Target, Protein C10 from Lygus hesperus: MMSDPSIFTPETARAALNAILEALEQEDNAVKINEAKVGAGNDMLKVMQYVFPLIVQVEMDVIKKFGFTDTREGIIQFTQLIVSLEKEDDIVADLHSQVRGYYLPPVTISNDMGL

Starting binder, a nanobody (VHH): DVQLVESGGGVVQPGGSLRLSCVASGYTFGIRSMGWYRQAPGKEREKVAHIFHLGQTEYADSAKGRFTISRDESKNTVYLQMNSLRPEDTAAYYCRAINSKESVGYWGQGTLVTVSS

Backbone model:
Amino acid sequence: MMSDPSIFTPETARAALNAILEALEQEDNAVKINEAKVGAGNDMLKVMQYVFPLIVQVEMDVIKKFGFTDTREGIIQFTQLIVSLEKEDDIVADLHSQVRGYYLPPVTISNDMGL
Amino acid sequence: DVQLVESGGGVVQPGGSLRLSCVASGYTFGIRSMGWYRQAPGKEREKVAHIFHLGQTEYADSAKGRFTISRDESKNTVYLQMNSLRPEDTAAYYCRAINSKESVGYWGQGTLVTVSS
Repeated sequence: MMSDPSIFTPETARAALNAILEALEQEDNAVKINEAKVGAGNDMLKVMQYVFPLIVQVEMDVIKKFGFTDTREGIIQFTQLIVSLEKEDDIVADLHSQVRGYYLPPVTISNDMGL
Repeated sequence: DVQLVESGGGVVQPGGSLRLSCVASGYTFGIRSMGWYRQAPGKEREKVAHIFHLGQTEYADSAKGRFTISRDESKNTVYLQMNSLRPEDTAAYYCRAINSKESVGYWGQGTLVTVSS
């Protein structure tokens, strides 16, 4: 057990999520992720194969600094704690939505209501 | 030291449309998320729509297909186009802005939307 959920507060969650966002925005990571997204286009299989692993690696590198294992299990535990805290803290929810935005296919128009 | 001012609320018949606006002023550096919540009488405030700095949007299930959020970054303004309005959309609508770096959120004072025949 690399982490103790009883010490993971909304303040720590905000710090961890912001650290993930800062890492994703670093030039080296941003270039790699953008190149993978361009290469994958709208093909969700290619997005899952080439984009997701880059983003997951950034998350794993960051969450280990907050006491989680840098593994799939660590990401799952981290995400479960974040989801539970979203109900108490809408800033946590907002930051988590920003992280999830990196996994989404390209966003083209806010007016998707008229599909 | 950030102020959010909503406008565009009013009274409209079922099936009608309204466009809400929210202008952020003051120290707006670092605001990367803006959106709308609503609170109907006797209910908890709920998320309606948000737009994020990478351009992605999120909608509540009740808003999908009817509402569109958009942003004019040059004016620090977010819009909510509400179409096909229903009586259950009646609520006070609040602008929400989040400074991600400082983990601080701001609320507007709200604008009232009433949908009645």

The site lay mainly on helices, where the target's acidic E22, E25, D90 and D94 sat near hydrophobic I91 and L95 and polar S97 and Q98. The binder engaged it with all three CDR loops and framework Y37. Numbering runs sequentially along each chain, not by an antibody scheme, and substitutions are always the binder's. Nothing was assayed; every structure and effect on binding was predicted by a model.

The first candidate was F52→L in CDR2, where the phenylalanine rested against the target's D94, S97 and Q98. Checked in silico, it looked like a large downgrade. The model could not place it reliably. Leucine kept the hydrophobicity, so the likely loss was a broad, flat ring lying along the helix.

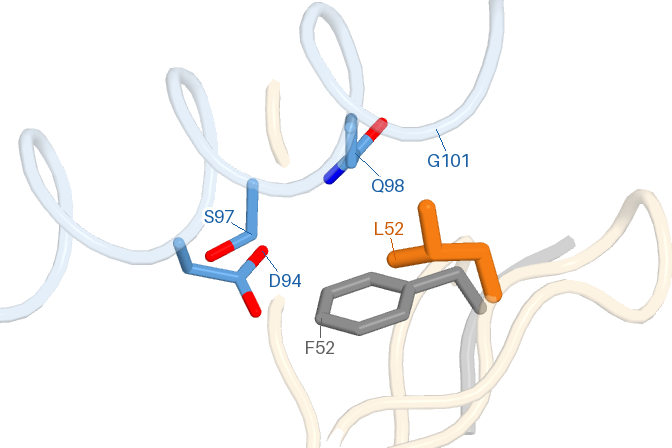
F52→L beside the target's D94, S97 and Q98, with the old side chain gray, the new one orange and target residues blue. The close-ups each come from a single predicted structure, whose polar contacts are dashed; some don't hold up in repeat predictions, and the text doesn't count them.

S33→G removed a CDR1 hydroxyl that hydrogen-bonded to the target's D94. With it in place, the binder was predicted to underperform the current lead, still the starting design. Its position on the target became uncertain. Glycine has no side chain to make that bond and may also have loosened the loop.

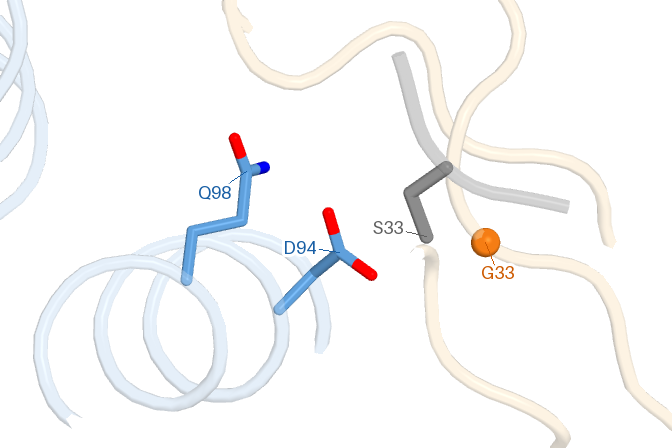
S33→G near the target's D94 and Q98.

L54→I + G105→V changed a CDR2 leucine lying against the target's Y102 and a CDR3 glycine grazing its I91. Relative to the current lead, predicted binding deteriorated sharply. No dependable binding mode emerged. Both new side chains branch close to the backbone and may have been awkward to fit, but their effects could not be separated.

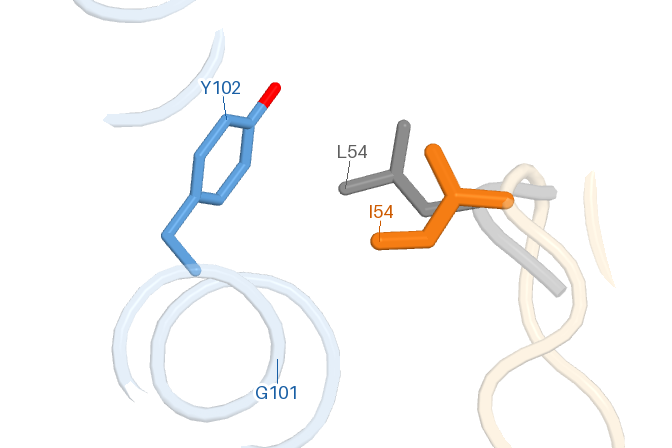
L54→I, overlaid on the earlier pose, near the target's G101 and Y102.

N99→D + K101→R altered CDR3, where N99 had no lasting target contact and K101 formed a salt bridge with the target's E22. All told, this variant was predicted to bind more strongly, and it became the current lead. D99 still made no stable contact, and R101 only brushed the target's N18 and E25, so the contacts did not explain the gain.

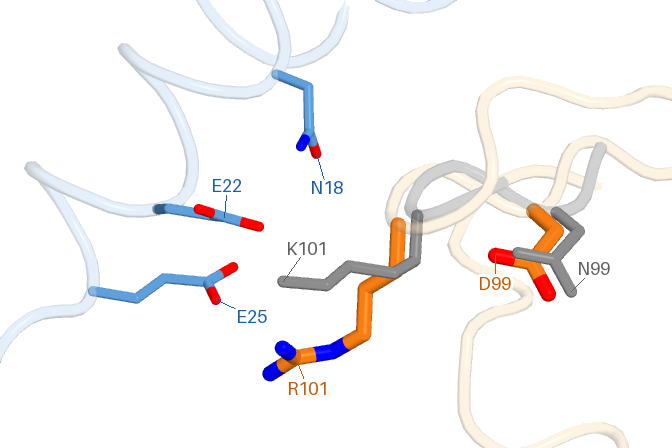
N99→D + K101→R, with the target's N18, E22 and E25.

R101→D reversed the charge of that arginine at the edge of the target's N18 and E25. When it was tried, binding dropped steeply, per the model, which found no settled arrangement for the complex. A carboxylate was probably repelled by the target's nearby E22 and E25.

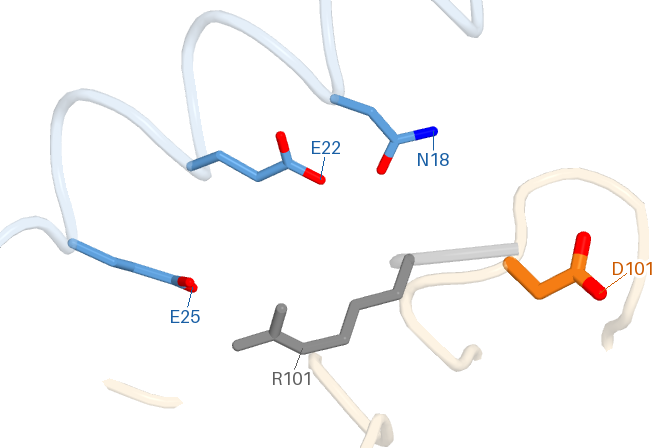
R101→D near the target's N18, E22 and E25.

L54→Q put a polar amide in place of the leucine lying against the target's G101 and Y102. It seemed to leave predicted affinity lower. Glutamine only skimmed those residues, and the binder's Q56 lost a hydrogen bond to the backbone of the target's S97. In this pose, leucine probably helped seat CDR2.

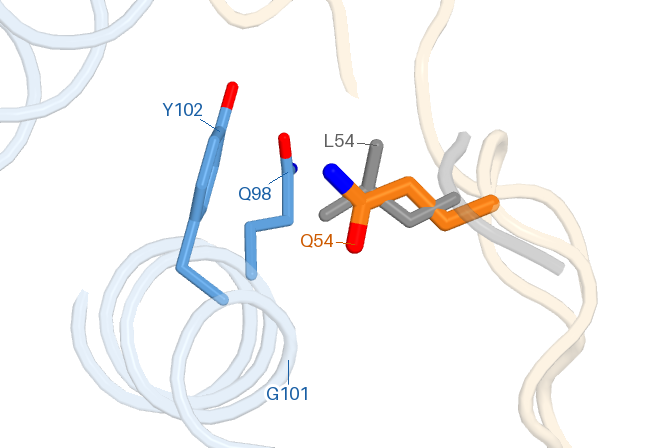
L54→Q beside the target's Q98, G101 and Y102.

I98→L moved a side-chain branch in CDR3, where isoleucine pressed on the target's I91 and D94. In silico it looked like an upgrade, and it was carried forward. The pose shifted: leucine also reached the target's D90, while the binder's S100 gained contact with I91 and D94, including a hydrogen bond to the latter. The binder gave up R32's salt bridge to E25, F52's contact with Q98 and L54's with Y102. Closer seating of CDR3 apparently outweighed those losses.

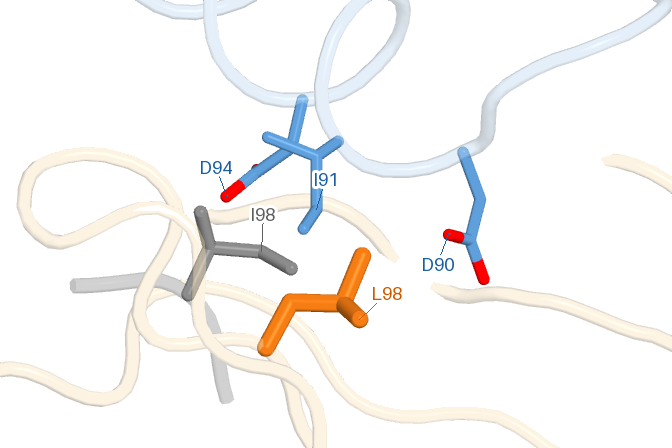
I98→L against the target's D90, I91 and D94.

F52→Y + H53→E changed neighbours in CDR2, the first lying on the target's A93, D94 and S97, the second on its Q98. With both in place, the binder outperformed the current lead in the model and replaced it. Tyrosine kept the ring's contacts, E53 only grazed the target's Q98, and the binder's R32 now settled against that glutamine. This rearrangement may have helped, though neither substitution could be credited alone.

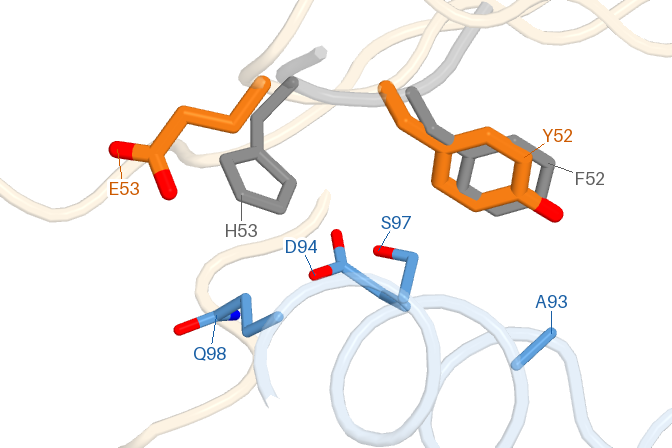
F52→Y + H53→E beside the target's A93, D94, S97 and Q98.

S33→R + S100→R replaced two serines that hydrogen-bonded to the target's D94; S100 also bonded to its Q98 and lay against L95. Predicted binding deteriorated greatly relative to the current lead, and the binder could not be placed with confidence. Although arginine complements an acidic surface in charge, one or both positions probably lacked room for it.

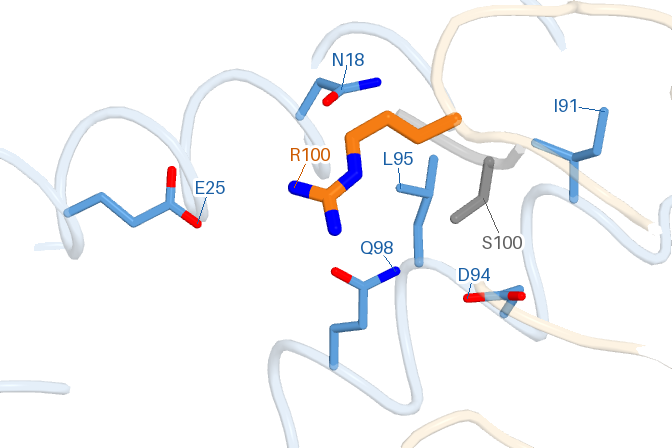
S100→R, overlaid on the earlier pose, near the target's D94, L95 and Q98.

Y52→F + R101→K restored two starting residues. Y52 lay on the target's A93, D94 and S97, while R101 by now hydrogen-bonded to its N18, rested on L21 and formed a salt bridge with E25. All told, the variant was predicted to bind far more weakly. Phenylalanine kept the ring's contacts, but lysine merely brushed the target's N18 and L95, and the binder's R32 left Q98. This suggested that arginine's broad guanidinium group offered more than charge, although the lost tyrosine hydroxyl could also have mattered.

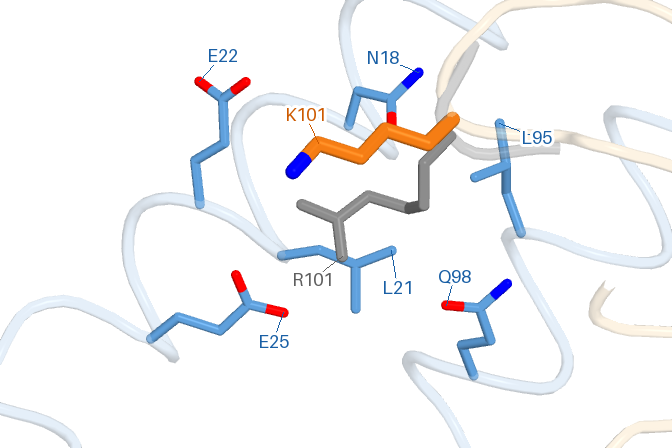
R101→K near the target's N18, L21, E25 and L95.

L54→A + S103→G trimmed a CDR2 leucine that now only skimmed the target's G101 and L104, and a CDR3 serine grazing its R14 and I91. Modelled binding held about steady, and the current lead was retained. Alanine still brushed L104, and glycine R14 and I91. Since the pose shift, the binder's position 54 had apparently become peripheral.

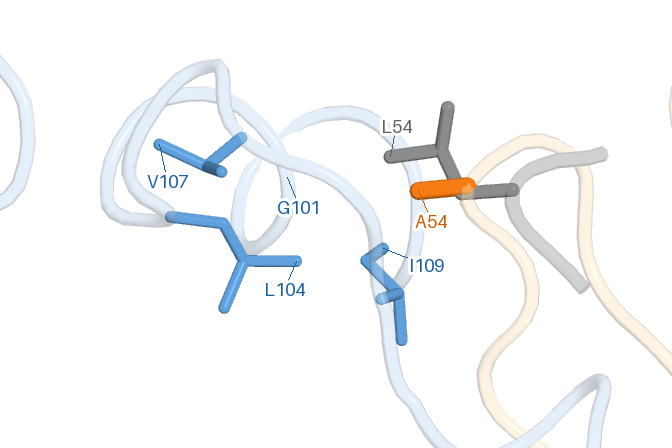
L54→A near the target's G101 and L104.

S103→D added a negative charge where serine lightly touched the target's R14 and I91. It seemed to leave predicted affinity much lower, with no reliable pose. Pairing with R14 might have been expected, but the target's acidic D89 and hydrophobic I91 probably made poor surroundings for a carboxylate.

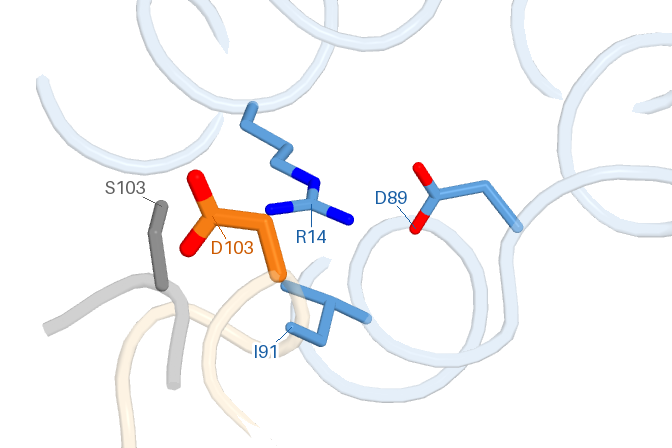
S103→D, overlaid on the earlier pose, near the target's R14, D89 and I91.

R96→M + S100→V made two CDR3 positions hydrophobic. R96 had formed a salt bridge with the target's D90, and S100 hydrogen bonds with its D94 and Q98. Checked in silico, the pair looked like a severe downgrade, and the complex was left poorly defined. Neither new side chain could replace those polar interactions, and either loss may have been responsible.

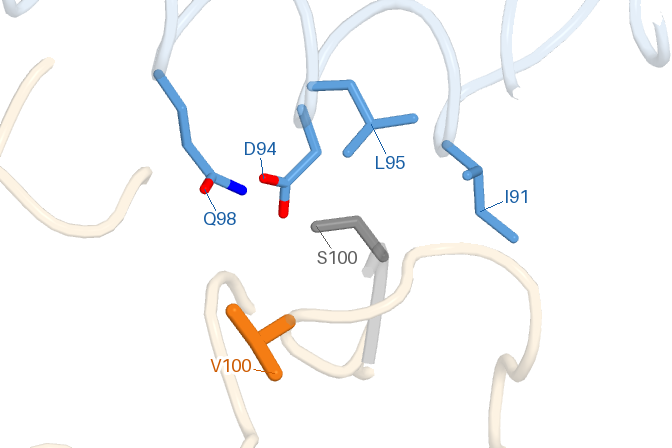
S100→V, overlaid on the earlier pose, among the target's I91, D94, L95 and Q98.

L98→R + R101→G changed the leucine lying on the target's D90, I91 and D94 and the arginine spanning its N18, L21 and E25. With these in place, the binder was predicted to fall far short of the current lead. No clear binding mode remained. Net charge was unchanged, suggesting that placement mattered: one substitution put a charge against the target's I91, and the other removed the link to its E25.

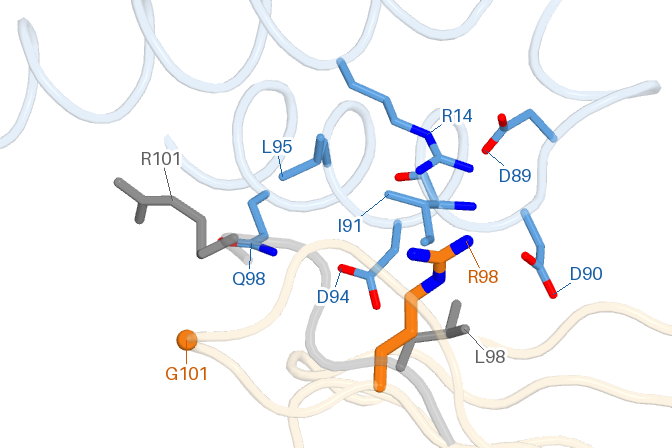
L98→R + R101→G, overlaid on the earlier pose, with the target's D90, I91, D94 and L95.

S103→G, this time alone, removed the side chain that grazed the target's R14 and I91. Predicted binding persisted essentially unchanged, and the current lead stayed. Glycine kept the same light contacts, so the hydroxyl seemed dispensable. By inference, L54→A had also been roughly neutral in the earlier pair.

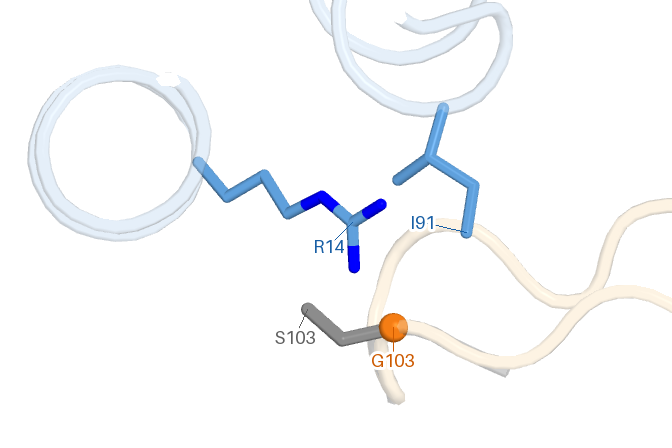
S103→G beside the target's R14 and I91.

S33→D put a carboxylate in place of the hydroxyl bonded to the target's D94. All told, the variant bound far more weakly in the model, which could not settle on a pose. Aspartate probably both lost the hydrogen bond and repelled D94, consistent with its faring worse than glycine had.

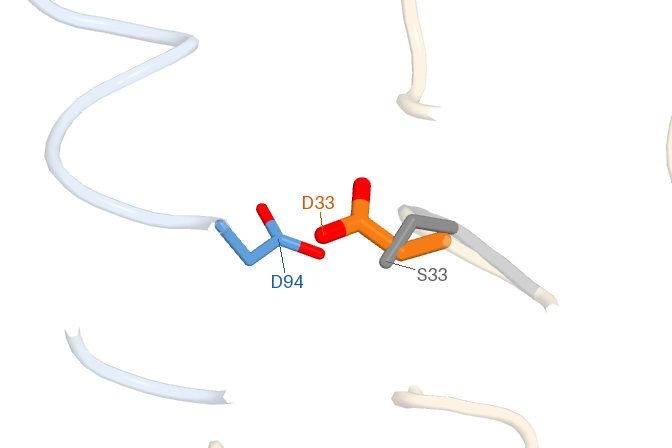
S33→D, overlaid on the earlier pose, facing the target's D94.

L98→N + S100→E changed the leucine against the target's D90, I91 and D94 and the serine bonded to its D94 and Q98. When the pair was tried, modelled binding dropped heavily, and no trustworthy placement was found. Asparagine likely covered I91 poorly, and glutamate brought a like charge close to D94; their shares were unknown.

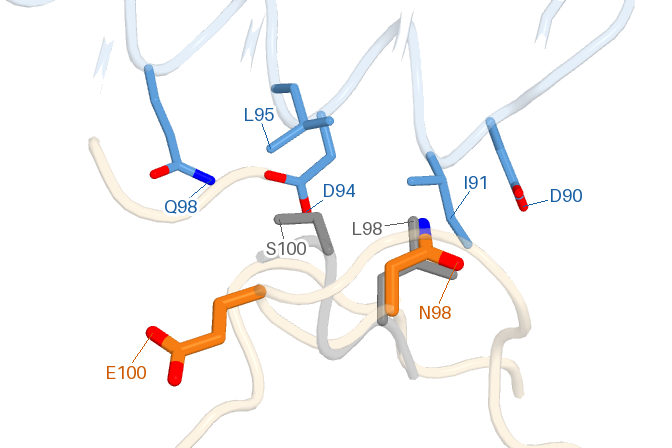
L98→N + S100→E, overlaid on the earlier pose, near the target's D90, I91, D94 and Q98.

The best design overall carried F52→Y + H53→E + I98→L + N99→D + K101→R. It was predicted to bind far better than the start, through a confidently modelled interface.

Final binder: DVQLVESGGGVVQPGGSLRLSCVASGYTFGIRSMGWYRQAPGKEREKVAHIYELGQTEYADSAKGRFTISRDESKNTVYLQMNSLRPEDTAAYYCRALDSRESVGYWGQGTLVTVSS

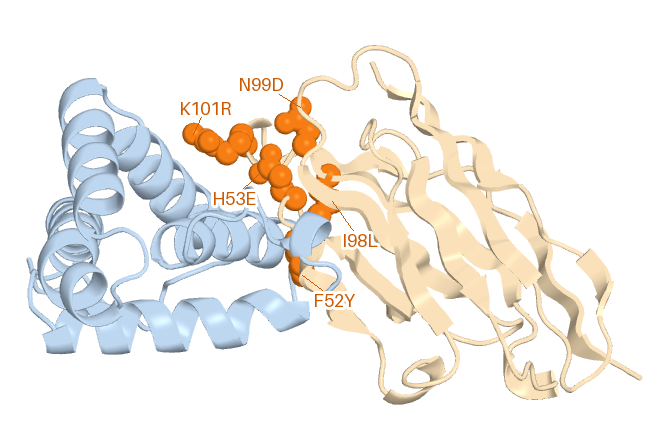
The final complex, with the target pale blue, the binder pale orange and side chains that differ from the start as orange spheres.

The predictions favored a binder built around the target's D90 to Q98 helix. Small hydroxyl side chains at binder positions 33 and 100 hydrogen-bonded to the target's D94, while the binder's R96 and Y37 held D90 and its R32 met Q98. An aromatic ring suited binder position 52, and leucine suited 98, over the target's I91. Arginine at binder position 101 reached across to the target's N18, L21 and E25. The evidence for the binder's R96, S100 and tyrosine over phenylalanine came only from paired substitutions, and R32 and Y37 were never varied.

The predictions argued against acids at binder positions 33, 101 and 103 and against losing the ring at 52. Less certainly, they disfavored replacing S100 or putting a polar side chain at 98. Positions 54 and 103 tolerated trimming in the final pose. On this acidic surface, the model favored hydrogen-bond donors and positive charges that fitted the available space.